Side-chain swaps in a minibinder against the pEK499-p136 HEPN domain-containing protein

The target was the pEK499-p136 HEPN domain-containing protein from Hyphomicrobiales, possibly a single domain of it: MGSPRQFSREIPKRANRLIKELYDNLPESEDRPFKLKATFLLSAATSIISVPYERSAKNKEHLGDEDHAESIRQATQSAKPISGSSFYSGTWRYYRLDKGQGFPQLATEGFPTAVLEGLQGEDAIDNARAMSCRLFFSNLRNALSHGSVFYLDSDGNSGEDIQVNRFGFVSTDLDKRRKVIGLHIQTVTMAEFRGFLTEWVNWLTNLGNTSSQG

The starting design was a 64-residue minibinder: MSDADNRKFKQVLIKAAEKIEASGDGADQARALIDRLERIPDSSDALARLIPRLVHLYIVAGYS

Structure prediction before any mutation:
């Protein structure tokens, strides 16, 4: 294969193939923190999310990408609820921390009690389902690109010795003057994130008719 | 966190890099990564630092 013809779909396909070939074969340890497997999944996921998101932007001219860029843009940037998308899978949770509720020190203190309670509440799942496609994908892309992904146990706690069960994706909420007014925090289990990545790559693949894929 | 599990993890990474080396595209970088993986300790921290490099090589192989 000399050069990829459709980067917005080819790179996600390759990254998902790597997950299928290696991630499922990586050792599991049921009695200790397993951050290596989580790190591997996040590293591969960054390309799956960021490449189609960024290359479908209107100001990129879509070099080498086919005429499906508008469909990708609508899927990742529309104001419609993410839960209406066919690739939406897993039980995501969302909480918006307002800046007025305190200024969190997430790197040193983990998630504050208000965030943990907000993410565990009954509204958190419905709030995730109601995220716009734009918010859902921009938060994922920003968190992955900026390293604002937290490894969490099943209760939402972070730390050196936890058993990783969930990812926490965090990005800043900005007003129109680029001032931080809060944080967007969304969580999902590792297994459900793996499943979501597969559904997203399948959706990308089915859009473009990948018969020319070498 | 057993050393045996980390050694198995390391071997999975090495085998993935060997596939890249065999493909020819990125072979020098894949060989360098294999050599480095063989030298580092079987610790989670050491292995974690090399994971992004492997993922990058795998995704871009055959790209240029």
């Amino acid at each position: 294969m000399g050069s990829p013809r459709q980067f917005s779909r080819e790179i996600p396909k390759r990254a998902n193939r790597l997950i299928k070939e290696l991630y499922d074969n990586l050792p599991e340890s049921e009695d200790r923190p397993f951050k290596l497997k989580a790190t591997f999944l996040l590293s591969a996921a960054t390309s799956i999310i960021s490449v189609p998101y960024e290359r479908s932007a209107k100001n990129k001219e879509h070099l080498g990408d086919e005429d499906h860029a508008e469909s990708i843009r609508q899927a990742t940037q529309s104001a419609k609820p993410i839960s209406g998308s066919s690739f939406y899978s897993g039980t995501w949770r969302y909480y918006r921390l307002d800046k007025g509720q305190g200024f969190p020190q997430l790197a040193t203190e983990g998630f504050p009690t208000a965030v943990l309670e907000g993410l565990q509440g009954e509204d958190a799942i419905d709030n995730a389902r109601a995220m716009s496609c734009r918010l859902f994908f921009s938060n994922l892309r920003n968190a992955l690109s900026h390293g604002s992904v937290f490894y969490l146990d099943s209760d939402g706690n972070s730390g050196e010795d936890i058993q990783v069960n969930r990812f926490g994706f965090v990005s800043t909420d900005l007003d129109k003057r680029r001032k931080v007014i809060g944080l967007h925090i969304q969580t999902v289990t590792m297994a459900e994130f793996r499943g979501f990545l597969t559904e997203w790559v399948n959706w990308l693949t089915n859009l473009g008719n990948t018969s020319s894929q070498g | 966190m057993s050393d045996a599990d980390n050694r198995k993890f390391k071997q999975v990474l090495i085998k993935a890099a060997e596939k890249i080396e065999a493909s020819g595209d990125g072979a020098d970088q894949a060989r360098a990564l294999i050599d480095r993986l063989e030298r580092i300790p079987d610790s989670s921290d050491a292995l974690a630092r090399l994971i992004p490099r492997l993922v990058h090589l795998y995704i871009v192989a055959g790209y240029s």

The site was largely helical and nonpolar. Binder helix 1 lay against target L22, L26, P27 and L36. Binder helix 3 covered target I11, A15, L18, T39, F40, S43 and A44, beside the charged R14, R17 and E21. The effect of every swap was inferred by computation, so structures and outcomes alike were predicted rather than measured. Each mutant was made from, and compared with, the best design so far, termed the incumbent.

1. The binder bearing F9M was predicted to hold the target less well than the incumbent. In helix 1, F9 had rested against target L26, P27 and L36. The mutant could not be placed reliably, but a flexible methionine may have covered this nonpolar patch less fully than the ring.

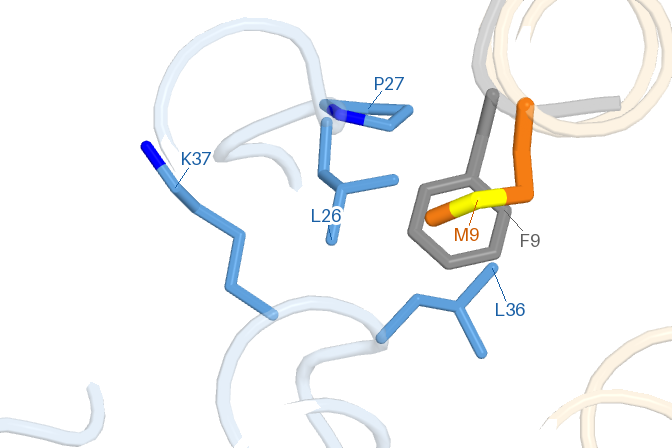
F9M beside target L26, P27, L36 and K37, with the old side chain gray, the new one orange and target residues blue. Only one of the repeated predictions is pictured each time, with dashes for its possible hydrogen bonds; the text follows the consensus of the predictions, so the two can differ.

2. I51V with V55N left a much weaker predicted binder. In helix 3, I51 had met target T39 and F40, while V55 lay among target L18, F40, S43 and A44. No dependable pose emerged. Burying a polar amide was a plausible cost, although shortening I51 may also have mattered.

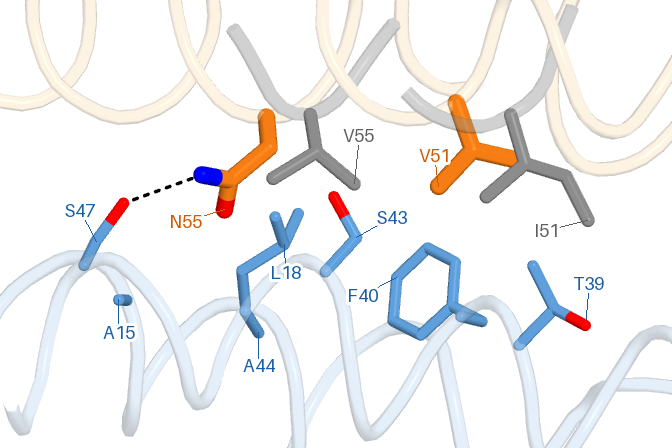
I51V and V55N with target L18, T39, F40, S43 and A44.

3. F9W with G62V reduced modelled engagement of the target. The swaps enlarged the ring facing target L26, P27 and L36 and replaced a loop glycine that had grazed target M1 and R14. Either crowding or lost backbone freedom could have been responsible, but the mutant's placement was too uncertain to tell.

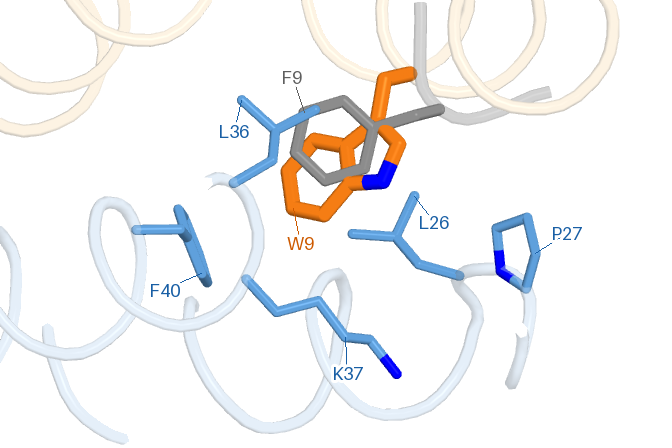
F9W with target L26, P27, L36, K37 and F40.

4. The predicted outcome for G62D was a gain, and this mutant became the incumbent. Like glycine, the aspartate only brushed target M1 and R14, but the binder shifted. Its Y63 left target F7 and gained R17, while V55 lost target F40 and I59 lost target A15. An acid may have suited the nearby arginines, though no direct contact established this.

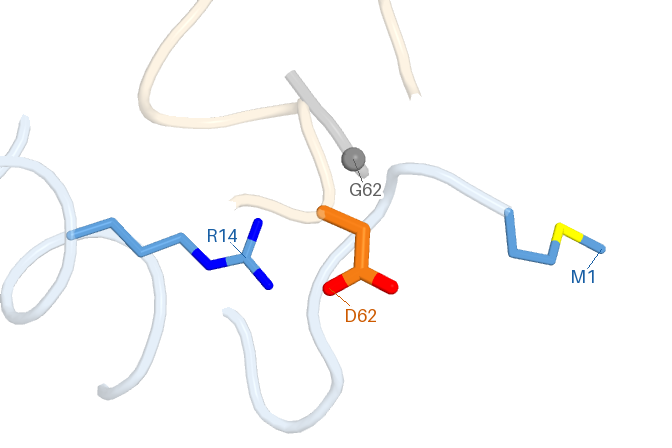
G62D with target M1 and R14.

5. With F9A, the binder was expected to stick less well than the incumbent. Alanine kept target P27 but could not reach L26 or L36. Binder D5, I51 and V55 gained target P27, L36 and F40, respectively, while binder K8 lost P27 and S44 lost L36. The rearrangement apparently did not make up for the missing ring.

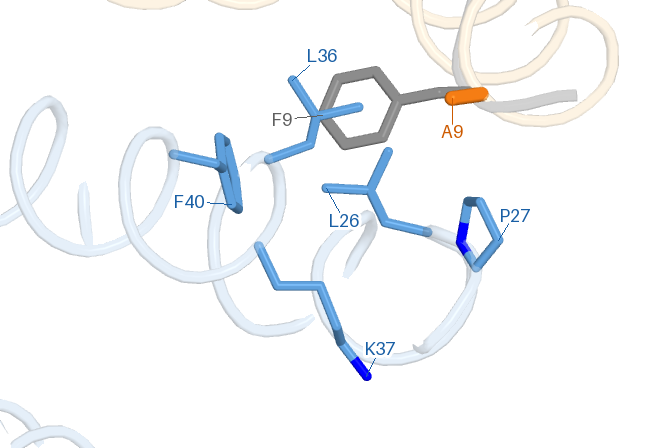
F9A with target L26, P27, L36, K37 and F40.

6. F9M with Y63E made the binder far weaker in prediction. Methionine retained target L26 and L36 but lost P27. In the terminal loop, Y63 had lain against target R17 and hydrogen-bonded to E21, whereas glutamate merely skimmed target M1 and R14. Both losses probably counted, even though binder V55 and I59 recovered target F40 and A15.

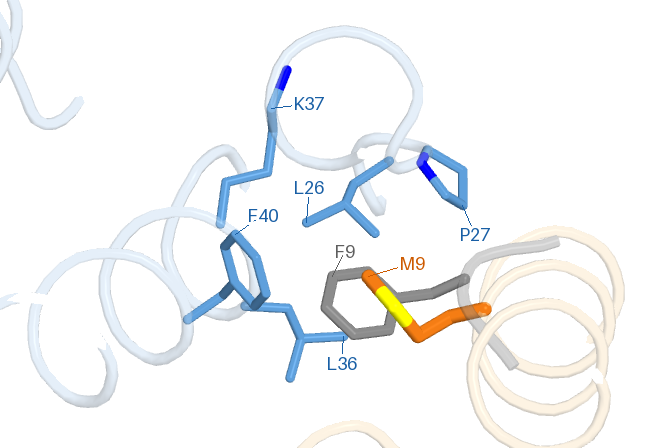
F9M with target L26, P27, L36, K37 and F40.

7. The effect of I59A was to lower computed engagement. Near the end of helix 3, alanine preserved both the contact with target I11 and the backbone hydrogen bond to R14, so its own contacts did not explain the decline. The cost may have been indirect, since binder Y58 lost its hydrogen bond to target E21, although binder L54 gained target L18.

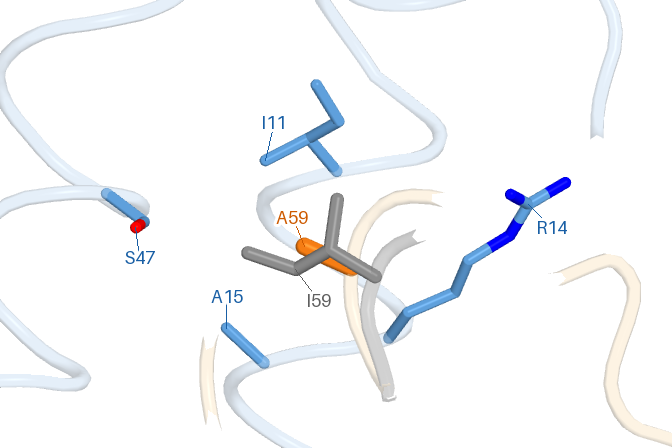
I59A with target I11, R14, A15 and S47.

8. Against the incumbent, I59F gave a large predicted loss. Isoleucine had fitted against target I11, with a backbone hydrogen bond to R14, and its replacement yielded no trustworthy pose. The space probably could not accommodate a rigid aromatic ring, however hydrophobic.

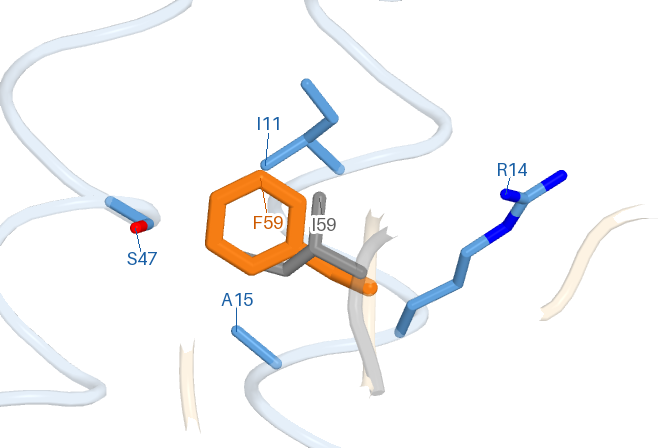
I59F with target I11, R14, A15 and S47.

9. The binder carrying F9E and P52A was predicted to adhere far worse than the incumbent, and its position was unresolved. A carboxylate was presumably a poor match for target L26, P27 and L36, which F9 had covered. Binder P52 had scarcely met target S43, but replacing it could also have altered helix 3.

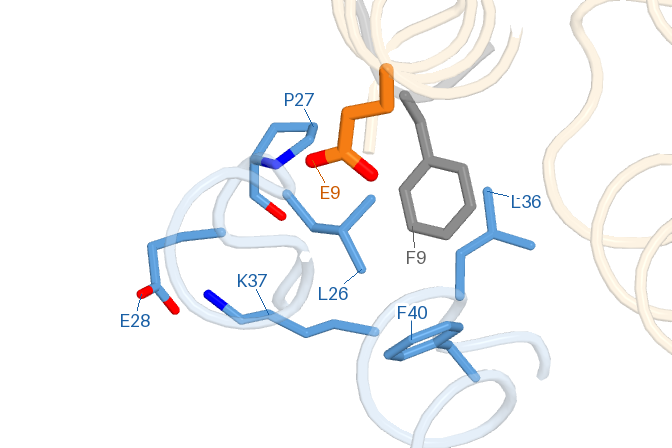
F9E, laid onto the earlier design's pose, with target L26, P27, E28 and L36.

10. S44W with I59A left the binder much weaker by computation, with no reliable placement. The small loop residue S44 had sat against target L36, and I59 against target I11. Because I59A alone had cost less, the bulky tryptophan probably added a penalty.

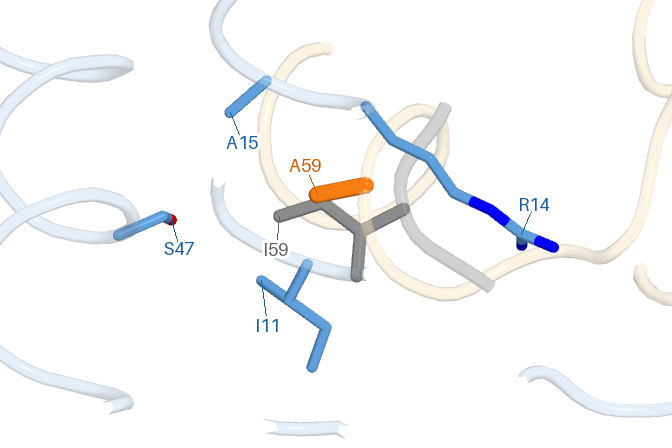
I59A with target I11, R14, A15 and S47.

11. Together, I59V and Y63P greatly improved predicted engagement, and both were carried forward. Valine kept target I11 and the backbone hydrogen bond to R14, and also nestled against R14 and A15. Proline gave up the tyrosine's bond to target E21 and only grazed R17. Meanwhile binder Y58 gained a hydrogen bond to target R17, D62 settled against target R14, and V55 regained target F40. Helix 3 seemed to sit more snugly, but neither swap could be credited alone.

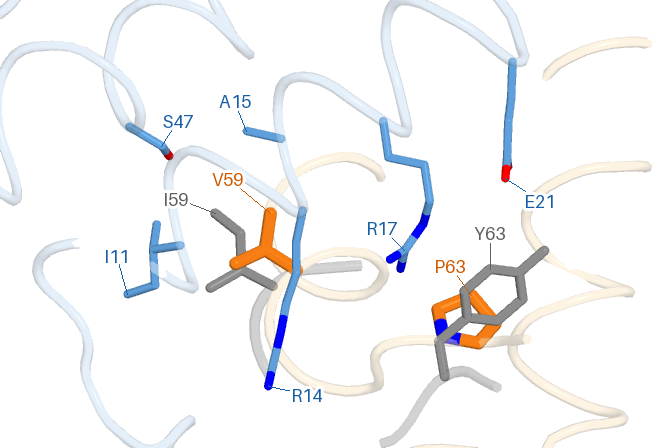
I59V and Y63P with target I11, R14, A15, R17 and E21.

12. The computed result for F9A with V12I was a gain, making this mutant the incumbent. Alanine again retained only target P27. However, where V12 had touched target L26, isoleucine spanned L22, N25 and L26. Binder D5 replaced K8 on target P27, binder I51 exchanged target T39 for L36, and binder S44 lost L36. Since F9A alone had been unfavorable, the larger neighbor on helix 1 may have compensated, or the intervening swaps at 59 and 63 may have made the ring dispensable.

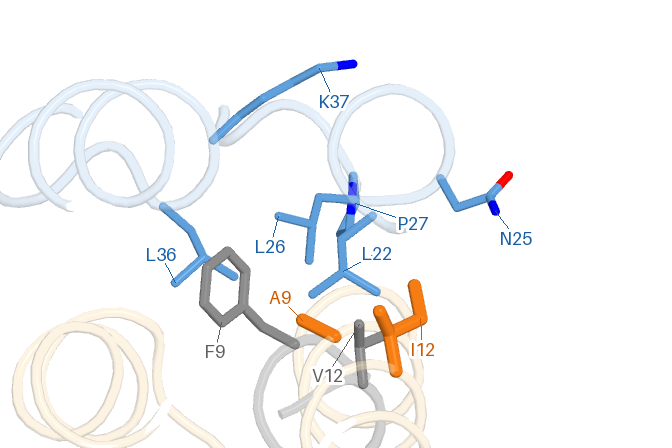
F9A and V12I with target L22, N25, L26, P27 and L36.

13. The binder bearing D25E and G26Y was predicted to stick about as well as the incumbent, which was retained. Either acid at loop position 25 made only glancing contact with target M1, and neither residue at 26 engaged the target consistently. This loop appeared to contribute little to the interface.

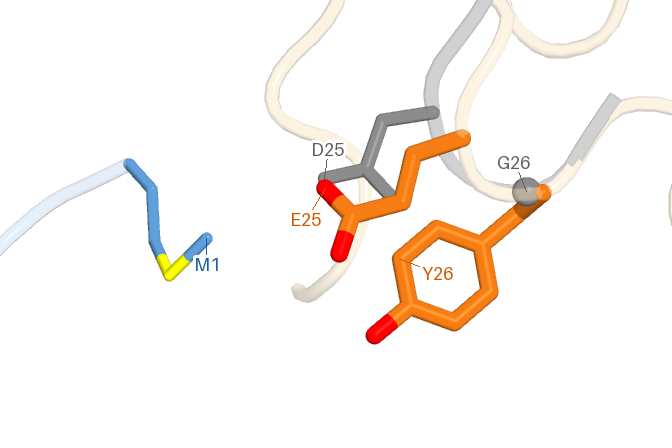
D25E and G26Y with target M1.

14. D45Q with L47A left a roughly equal predicted binder, and neither swap was kept. Early in helix 3, glutamine leaned on target F34 as aspartate had, suggesting that the charge was unimportant. L47 by then hardly reached target L36, so alanine had little contact to forfeit.

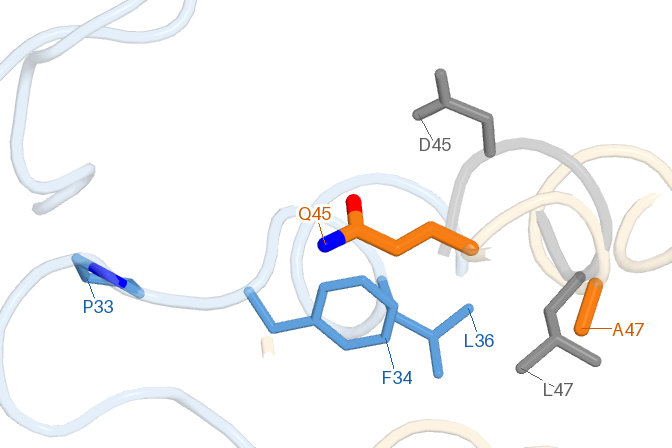
D45Q and L47A with target P33, F34 and L36.

15. Y58Q with D62Y sharply reduced modelled engagement. Y58 had hydrogen-bonded to target R17 and E21 while lying on R17 and L18. Glutamine kept L18 but otherwise turned to target R14, bonding to its backbone. Tyrosine at 62 touched target G2 and R14 but lacked the salt bridges that D62 had come to form with R14 and R17. Binder V55 also lost target L18, and P63 its backbone bond to target R17. Dismantling this polar network probably explained much of the decline.

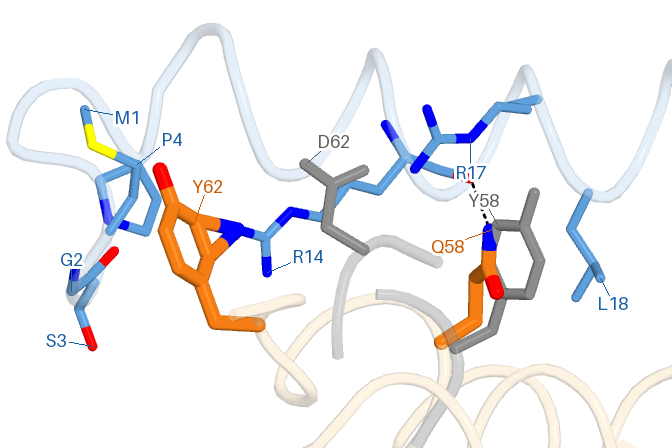
Y58Q and D62Y with target G2, R14, R17 and L18.

16. For V55H with D62Y, the prediction was a large loss. V55 had sat among target L18, F40 and S43. Histidine kept only L18 of these, while reaching target A44 and hydrogen-bonding to S47. Y62 lay against target R17 and made a backbone hydrogen bond with it, but the salt bridges were gone. The new bonds apparently could not offset the lost packing and charge pairing.

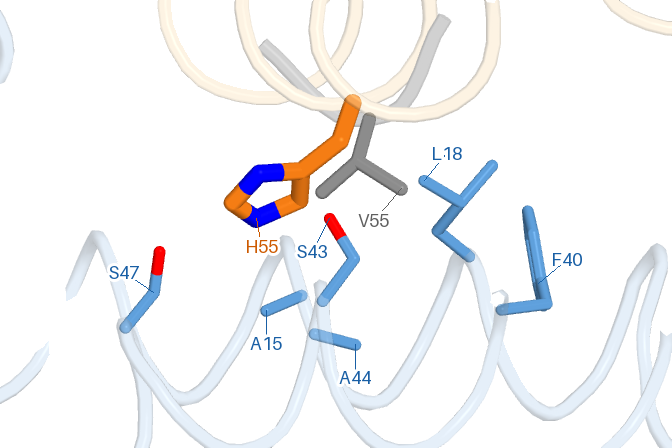
V55H with target L18, F40, S43, A44 and S47.

17. With V55T and V59Y, the binder was expected to hold far less well than the incumbent, and no clear pose was found. Threonine introduced a hydroxyl where valine had faced target L18 and F40, and tyrosine a ring where valine had fitted target I11, R14 and A15. Crowding would agree with I59F, although the two effects were not separated.

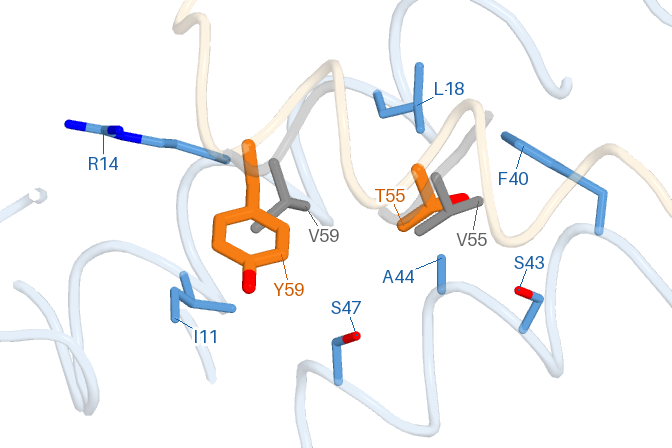
V55T and V59Y with target I11, R14, L18, F40 and S43.

18. M1K with V59Y produced a far weaker predicted binder. The binder's M1 had rested on target P27, S29 and L36, whereas lysine found no lasting partner. Y59 kept target I11 and the backbone bond to R14, but traded packing against R14 and A15 for S47. Binder Y58 and P63 both lost their hydrogen bonds to target R17, suggesting that the ring displaced this end of the binder. The lysine may have added to the cost.

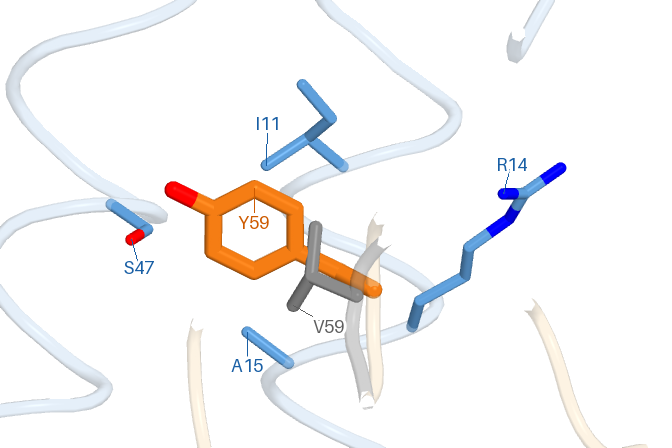
V59Y with target I11, R14, A15 and S47.

The best design was mutant 12, which carried F9A, V12I, I59V, G62D and Y63P, had a confidently modelled interface, and was predicted to bind far better than the start: MSDADNRKAKQILIKAAEKIEASGDGADQARALIDRLERIPDSSDALARLIPRLVHLYVVADPS

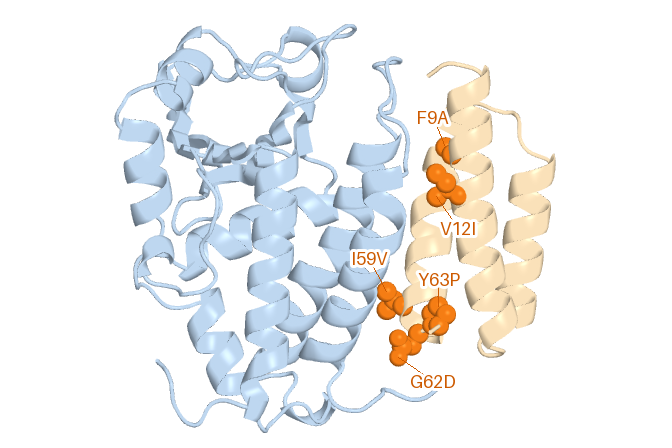
The final complex, with the target pale blue, the binder pale orange and side chains that differ from the start as orange spheres.

Overall, the predictions favored compact aliphatic side chains along binder helix 3: I51 against target L36 and F40, V55 against L18, F40 and S43, and V59 against I11, R14 and A15. Beside this core, they favored a binder tyrosine at 58 bonding to target R17 and E21, and an aspartate at 62 pairing with target R14 and R17. Proline at 63 was favored in company with V59. On helix 1, nonpolar coverage around target L22, L26 and P27 appeared to matter, whether from binder F9 with V12 or, in the final setting, A9 with I12. Binder positions 25, 26, 45 and 47 tolerated the swaps tried.

The predictions argued against an aromatic ring or alanine at binder position 59. On the less direct evidence of paired swaps, they also disfavored polar residues at 55, charge at 1 or 9, bulk at 44, and removal of the tyrosine and aspartate that engaged the target's arginines.